Scientist: What surface does this nanobody cover on Schizosaccharomyces N-alpha-acetyltransferase 38, the NatC auxiliary subunit? Numbering runs sequentially along each chain, without an antibody scheme.

The target is: MENGEILLTSWLNRSVHIEIFDERKFIGKFLCTDREGAAILSNTTEYNKGFSRALGLVVIPGKHIKSFSVRA

The starting binder is: EVQLVESGGGLVEAGGSLRLSCVASGLTLSGYAVAWFRQVPGQEREFVSHISASGRRTYYADSVKGRFTISRDNAKNAMYLQMNELKPDDTAVYYCAAIYMVDTGGVYVPEKTFWGQGTQVTVSS

Predicted starting complex, target first:
């Protein structure tokens, strides 16, 4: 088990901020991850070029994730 | 009319097992990701498990990993949750959901979600 996977599982159920390479940003509750780094979020808000929309459950494949951080 | 009907809930002693079923009508489940959520009165619905439309990827909340197994049977238009090693903390109403996920440039977002009416699971100590 890689140290990176252990770190991500410690953030489960926390509010997280994910930026993807097309510069969209997602803020939501981190529900689940897999070994490839996919993130499943709930209660998610998508931010795209100054616009936002509320989404429910969102799946973000790990290959698209530019940054992943925990929100206070 | 779309309906998701859960069954298989009930009363079980701690350490026991239950298998929940969710059968869809009015939609073809094969095009949908499916998920289980659970809810204790006075609390928000809690994610339990998710299986992709293809069936290739499964996800579990940390609290159920190793004990619960999600599966789907597209020929029967159904999905299942096998629950083993049940604990009193697993007591809740369990809801199935069918989620039409769309790819928005590499991120899958829900376009439409259908919910079942729930089945009660009670685990006694």
């Amino acid at each position: 088990m890689e140290n990176g996977e252990i770190l991500l599982t410690s953030w489960l159920n926390r509010s997280v901020h994910i930026e993807i390479f097309d510069e969209r940003k997602f803020i939501g509750k981190f529900l689940c991850t897999d070994r490839e780094g996919a993130a499943i979020l709930s209660n998610t808000t998508e931010y795209n070029k100054g616009f936002s929309r509320a989404l429910g459950l969102v799946v973000i494949p790990g290959k698209h994730i530019k940054s992943f951080s925990v929100r206070a | 009319e779309v309906q998701l009907v859960e069954s298989g809930g009930g009363l079980v002693e701690a350490g026991g097992s239950l298998r929940l079923s969710c059968v869809a009508s009015g939609l073809t489940l094969s095009g949908y990701a499916v998920a289980w959520f659970r809810q204790v009165p006075g609390q928000e619905r809690e994610f339990v498990s998710h299986i992709s439309a293809s069936g290739r990827r499964t996800y579990y909340a940390d609290s159920v990993k190793g004990r619960f197994t999600i599966s789907r049977d597209n020929a029967k238009n159904a999905m299942y949750l096998q629950m083993n090693e049940l604990k009193p903390d697993d007591t809740a109403v369990y809801y199935c959901a069918a989620i039409y996920m769309v790819d928005t440039g590499g991120v899958y977002v829900p376009e439409k979600t259908f919910w079942g009416q729930g089945t009660q699971v009670t685990v006694s100590s």

Colleague: It covers mostly beta strands and neighboring loops. The binder's CDR3 lies along the largely hydrophobic target stretch from L55 to P61, also reaching target I20, R24 and F26. CDR2 meets target C32 and I40 and the acidic D34 and E36, with framework residues resting on nearby target leucines. All structures and binding outcomes here are computed, not measured.

Scientist: How does Y59->F in CDR2 with Y108->P in CDR3 compare with the starting binder?

Colleague: It is predicted to do far worse. Originally, binder Y59 hydrogen-bonds to target D34, while binder Y108 pairs backbones with target V59 and rests against V59 and P61. The variant has no reliable placement. Proline lacks an amide hydrogen and could disrupt that pairing, but the substitutions aren't separated here.

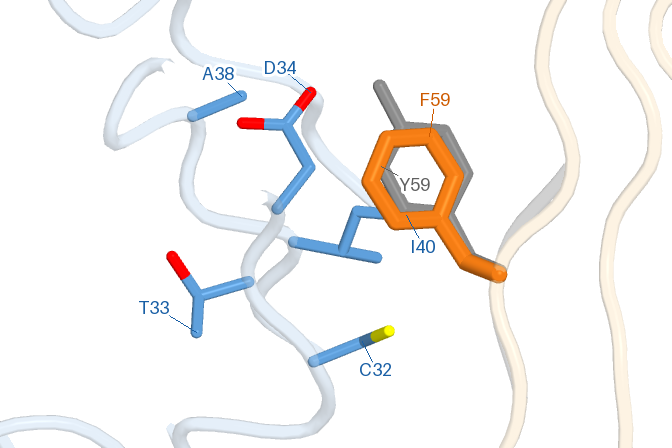
Binder Y59->F is overlaid on the earlier pose, old side chain gray and new orange, with target residues including C32, D34 and I40 in blue. The close-ups each come from a single predicted structure, whose polar contacts are dashed; the discussion ignores those that don't recur across predictions.

Scientist: Does binding rise after Y108->V and V109->P in CDR3?

Colleague: No, predicted binding falls. Binder Y108 and V109 normally cover target L55, V58, V59 and P61. The new contacts are uncertain, but losing a ring while constraining the adjacent backbone may spoil the fit along this strand.

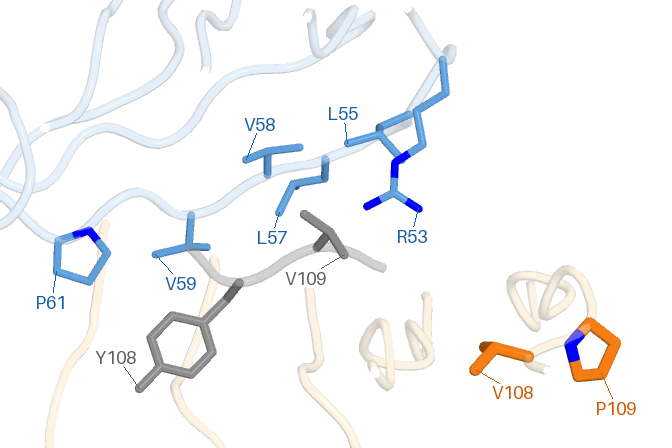
Binder Y108->V and V109->P are overlaid on the earlier pose beside target L55, V58, V59 and P61.

Scientist: Is binding enhanced by Y59->F alone?

Colleague: No, it is predicted to be essentially unaltered, so the starting binder remains the working design. Phenylalanine loses the hydrogen bond but keeps contact with target C32, D34 and I40, adding A38. The hydroxyl seems dispensable, which points to Y108->P as the likely problem in the earlier pair.

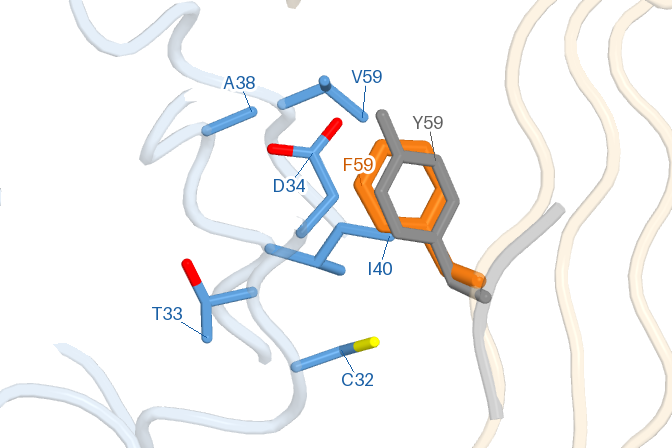
Binder Y59->F appears with target C32, D34, A38 and I40.

Scientist: Would R57->Y in CDR2 with Y108->L help or hurt?

Colleague: Hurt, according to the prediction. Binder R57 forms salt bridges with target D34 and E36, which neutral tyrosine cannot reproduce, and leucine removes the ring lying against target P61. Without a dependable pose, either could be responsible.

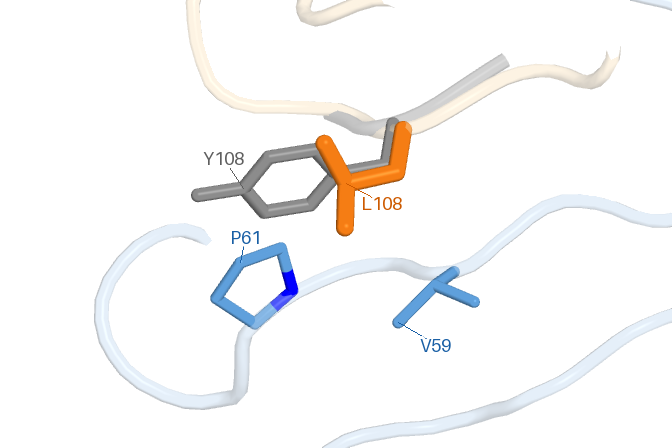
Binder Y108->L is shown beside target V59 and P61.

Scientist: Would you expect Y59->S with G106->D in CDR3 to loosen the hold?

Colleague: Yes, the modelled hold loosens, and the new arrangement is unclear. Serine gives up the ring covering target C32 and I40. Binder G106 only grazes target P61 and H64, but aspartate might restrict a turn that relies on glycine's flexibility.

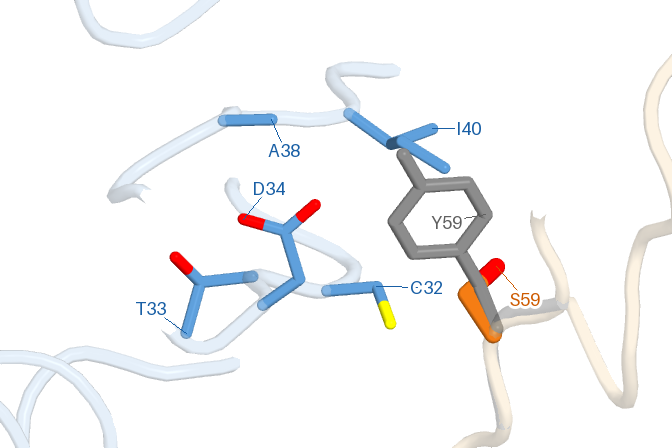
Binder Y59->S is overlaid on the earlier pose near target C32, D34 and I40.

Scientist: How does R57->K with G106->F compare with the working design?

Colleague: It is predicted to underperform. Lysine preserves the positive charge that faces target D34 and E36, whereas phenylalanine adds considerable bulk near target P61 and H64. Crowding is plausible, though no trustworthy structure confirms it.

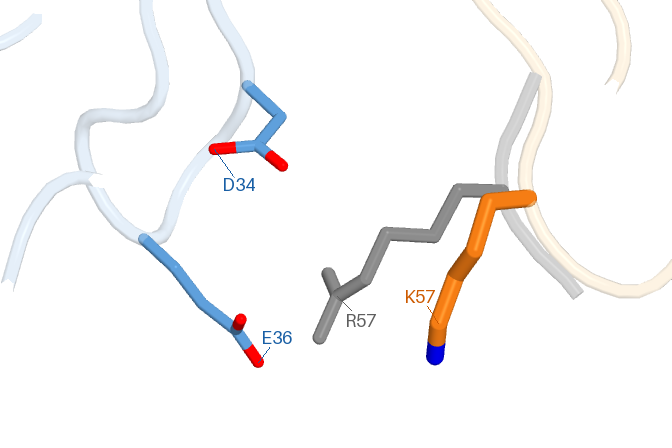
Binder R57->K is overlaid on the earlier pose beside target D34 and E36.

Scientist: Does binding rise with Y59->K and, in CDR3, G105->S?

Colleague: No, it is expected to fall. Lysine puts a charge where the binder's ring covers target C32 and I40, and serine replaces a glycine that brushes target D22 and R24. Either may disturb the fit, and the resulting contacts are unresolved.

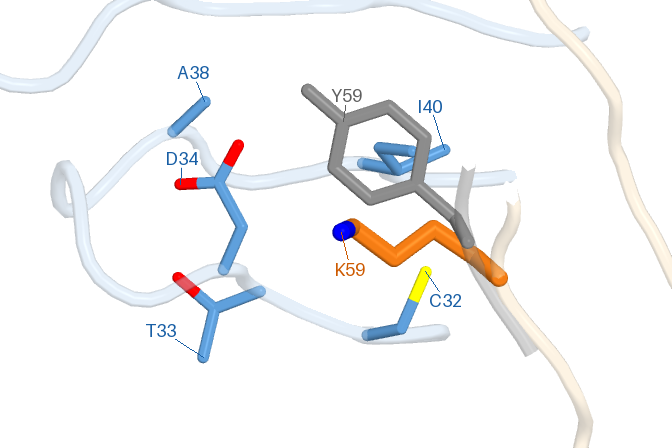
Binder Y59->K appears with target C32, D34 and I40.

Scientist: Does R57->M enhance binding?

Colleague: No, predicted binding is about the same, and the working design stays. Both salt bridges to target D34 and E36 disappear, leaving methionine just skimming D34. They seem to contribute little net benefit, perhaps because water competes for those charges.

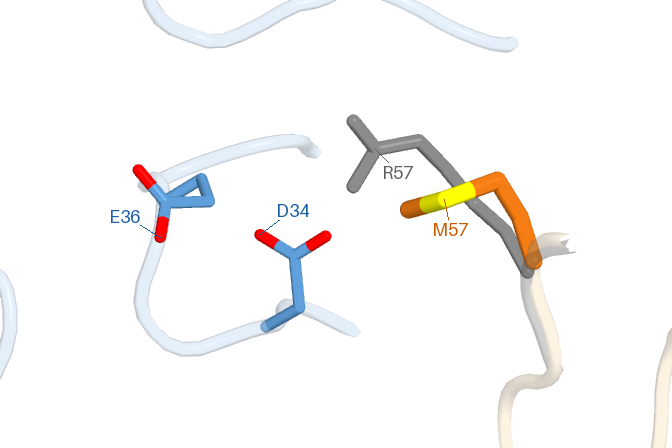
Binder R57->M is drawn with target D34 and E36.

Scientist: Would V107->L with P110->M, both in CDR3, help or hurt?

Colleague: The pair is predicted to hurt. Binder V107 nestles among target I20, F26 and I60, and binder P110 lies against target G56 and L57. Longer side chains may fit these sites poorly, although the variant cannot be placed with confidence.

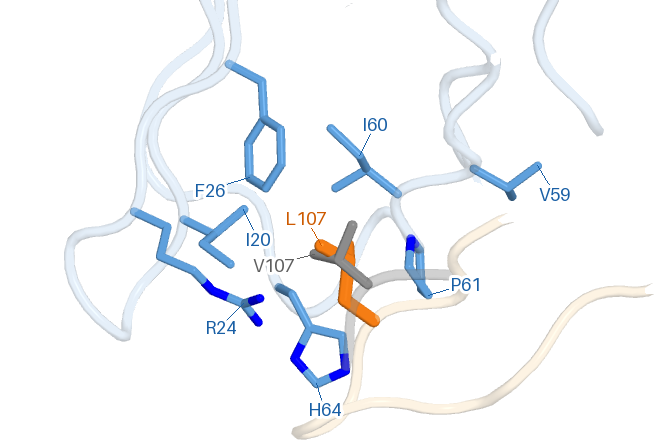
Binder V107->L appears among target I20, F26 and I60.

Scientist: Would the CDR3 substitutions I99->N and G106->E loosen the hold?

Colleague: Yes, the computed hold weakens. Binder I99 lightly touches target L57, as binder G106 does target P61 and H64. Such marginal contacts don't explain the loss, and the variant offers no clear pose to inspect.

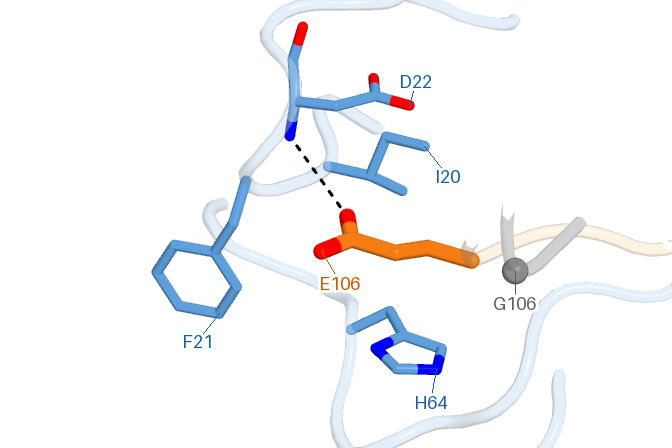
Binder G106->E is shown near target I20, D22 and H64.

Scientist: How does R57->K fare alongside T104->E in CDR3?

Colleague: It is predicted to outperform the working design, and both substitutions carry forward. Lysine keeps the salt bridges to target D34 and E36. Glutamate retains the backbone hydrogen bond to target R24, loses threonine's additional bond there, and gains a salt bridge with target R53. That bridge may outweigh the nearby negative charge of target E46 and binder V107's lost contact with target I20, but neither substitution is isolated.

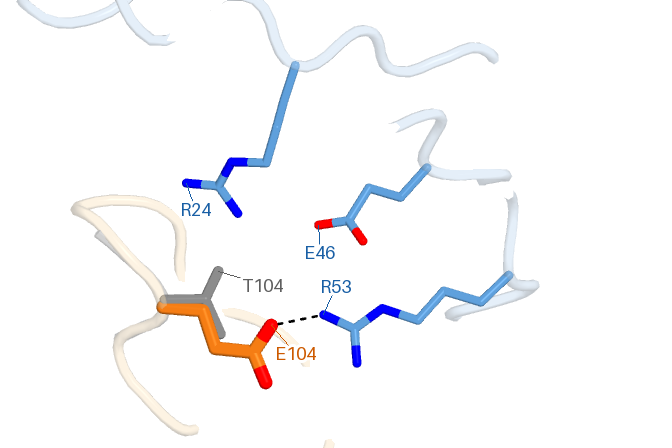
Binder T104->E appears with target R24, E46 and R53.

Scientist: Does binding rise after P110->L?

Colleague: No, predicted binding falls sharply. Proline rests against target L57, while the leucine variant has no convincing bound arrangement. Simply offering that target leucine a larger hydrophobic partner appears insufficient.

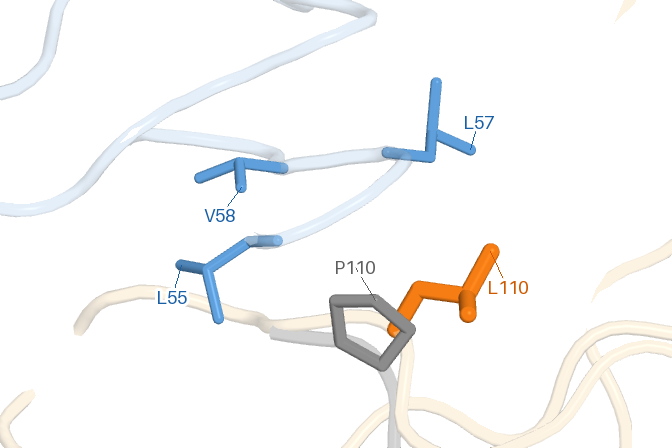
Binder P110->L is drawn beside target L55, L57 and V58.

Scientist: Is binding enhanced by V107->L with V109->I?

Colleague: No, it is predicted to be greatly diminished. Binder V107 contacts target F26 and I60, and binder V109 contacts target L55 and V58. Each substitution adds only one carbon, suggesting tight shape requirements, though the new geometry is uncertain.

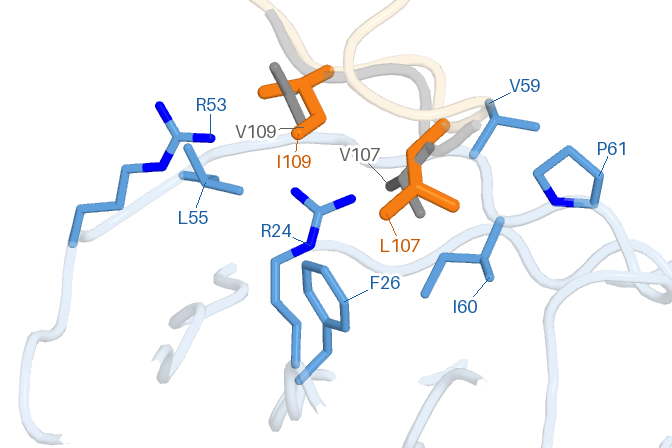
Binder V107->L and V109->I appear with target F26, L55 and I60.

Scientist: Would G106->R with V107->I help or hurt?

Colleague: Hurt, by the prediction. Where glycine makes little contact, arginine reaches target I20, D22 and H64, forming a salt bridge with D22. Isoleucine keeps valine's contacts with target F26 and I60 and adds R24. These gains don't explain the decline; loop strain is one possibility.

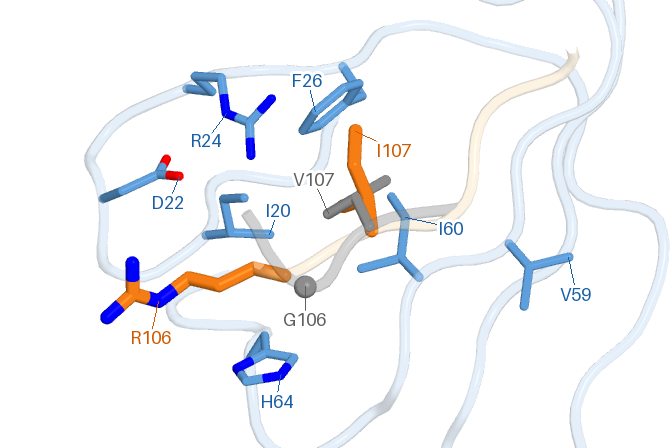
Binder G106->R and V107->I are shown with target I20, D22, R24, F26, I60 and H64.

Scientist: Would you expect P110->E to loosen the hold?

Colleague: No, the predicted hold tightens greatly, and this becomes the working design. Glutamate keeps proline's contact with target L57 and adds both a backbone-to-backbone hydrogen bond and a side-chain bond to that residue's backbone, although binder V109 loses target V58. Replacing proline frees an amide hydrogen, but leucine does that too, so glutamate's polar side chain probably matters as well.

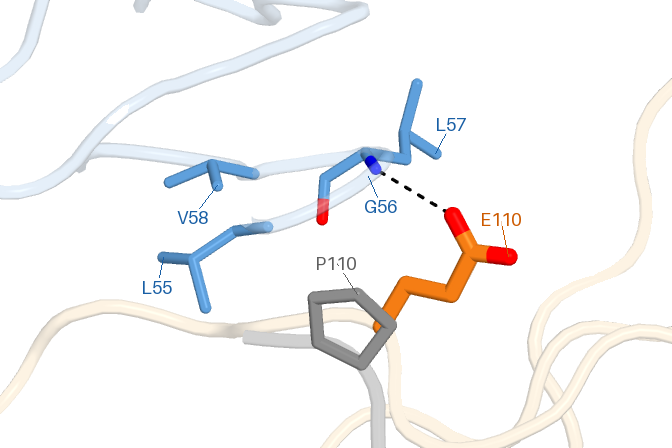
Binder P110->E appears alongside target L55, G56, L57 and V58.

Scientist: How does V109->L compare with this working design?

Colleague: It is expected to underperform by a wide margin. Valine sits against target L55, while leucine's placement is unresolved. Valine branches close to the backbone and favors an extended chain, which may support the backbone bonds on either side.

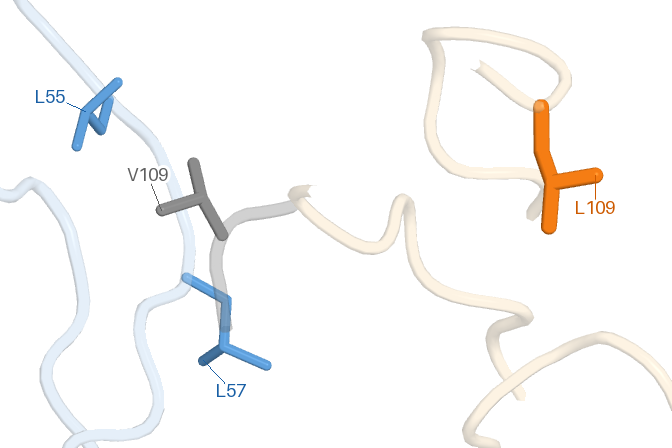
Binder V109->L is overlaid on the earlier pose near target L55 and L57.

Scientist: Does binding rise after E111->R and T113->M in CDR3?

Colleague: Yes, predicted binding rises, and both join the working design. Neither original residue contacts the target steadily; nor does the arginine, and methionine only brushes target L57. The contacts don't explain the gain, which might reflect altered loop shape or charge.

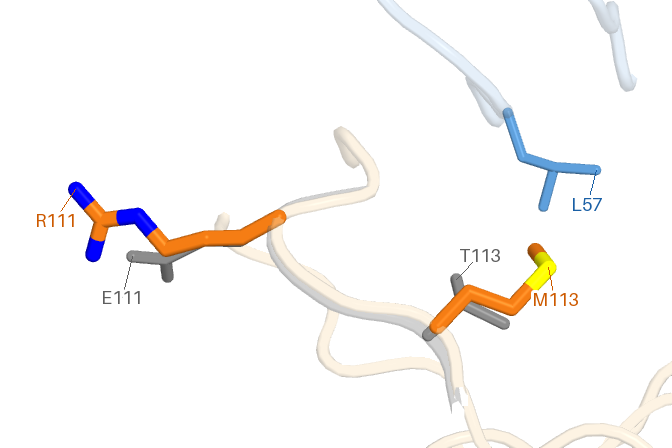
Binder E111->R and T113->M are drawn with target L57.

Scientist: Is binding enhanced by Y108->I?

Colleague: No, modelled binding is diminished. Isoleucine preserves the backbone bond and packing with target V59 but loses P61, suggesting that the ring's reach matters. In the binder's framework, F47 also loses target I40, while D62 gains target L12.

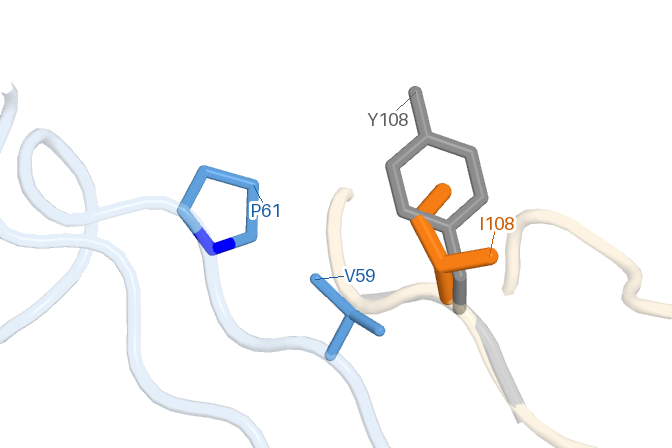
Binder Y108->I appears beside target V59 and P61.

Scientist: Would E104->K with V109->F help or hurt?

Colleague: It is predicted to hurt, so neither is kept. Lysine retains the backbone bond to target R24 but replaces the salt bridge to target R53 with neighboring positive charges. Phenylalanine keeps contact with target L55 and adds R53. Repulsion is a plausible cause, though the larger ring may contribute.

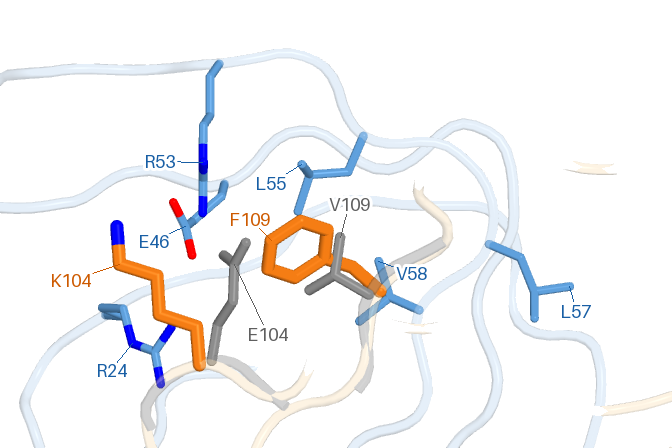
Binder E104->K and V109->F are shown with target R24, E46, R53 and L55.

Scientist: Which design comes out best overall?

Colleague: The one carrying R57->K, T104->E, P110->E, E111->R and T113->M. It is predicted to bind far better than the start, with a confidently modelled interface.

Its sequence is: EVQLVESGGGLVEAGGSLRLSCVASGLTLSGYAVAWFRQVPGQEREFVSHISASGRKTYYADSVKGRFTISRDNAKNAMYLQMNELKPDDTAVYYCAAIYMVDEGGVYVERKMFWGQGTQVTVSS

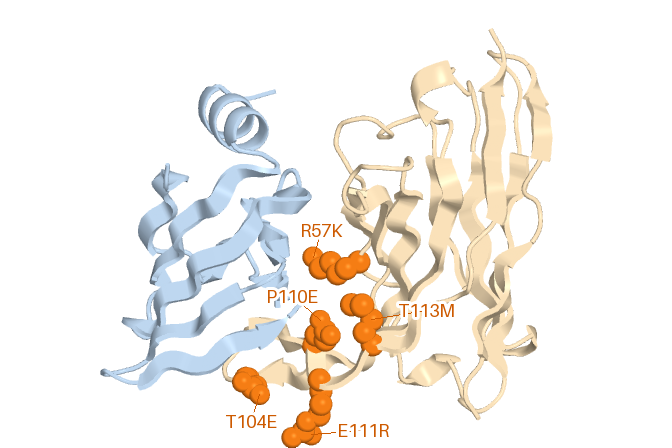
The whole final complex shows the target in pale blue and the binder in pale orange, with side chains that differ from the start as orange spheres.

Scientist: What does this target want from a binder?

Colleague: The predictions favor a CDR3 that pairs backbones with target L57 and V59. Glutamate at binder 110, the clearest single gain, adds a side-chain hydrogen bond there, while tyrosine at binder 108 reaches target P61. Compact valines suit binder 107, against target F26 and I60, and binder 109, against target L55. An acid at binder 104 appears to suit target R53, though that evidence comes from paired substitutions, as does the support for binder R111 and M113.

Outside CDR3, they favor an aromatic ring at binder 59, with or without its hydroxyl, covering the patch around target I40 alongside binder F47 and H50. Binder K57 and E44 form salt bridges with target E36 and K29 respectively, although the charge at 57 seems optional in the starting design.

They disfavor proline or a lost ring at binder 108, and leucine at 109 or 110. More tentatively, since these changes come in pairs, they argue against enlarging binder V107, replacing its neighboring glycines, removing the ring at binder 59, or facing target R53 with a positive charge.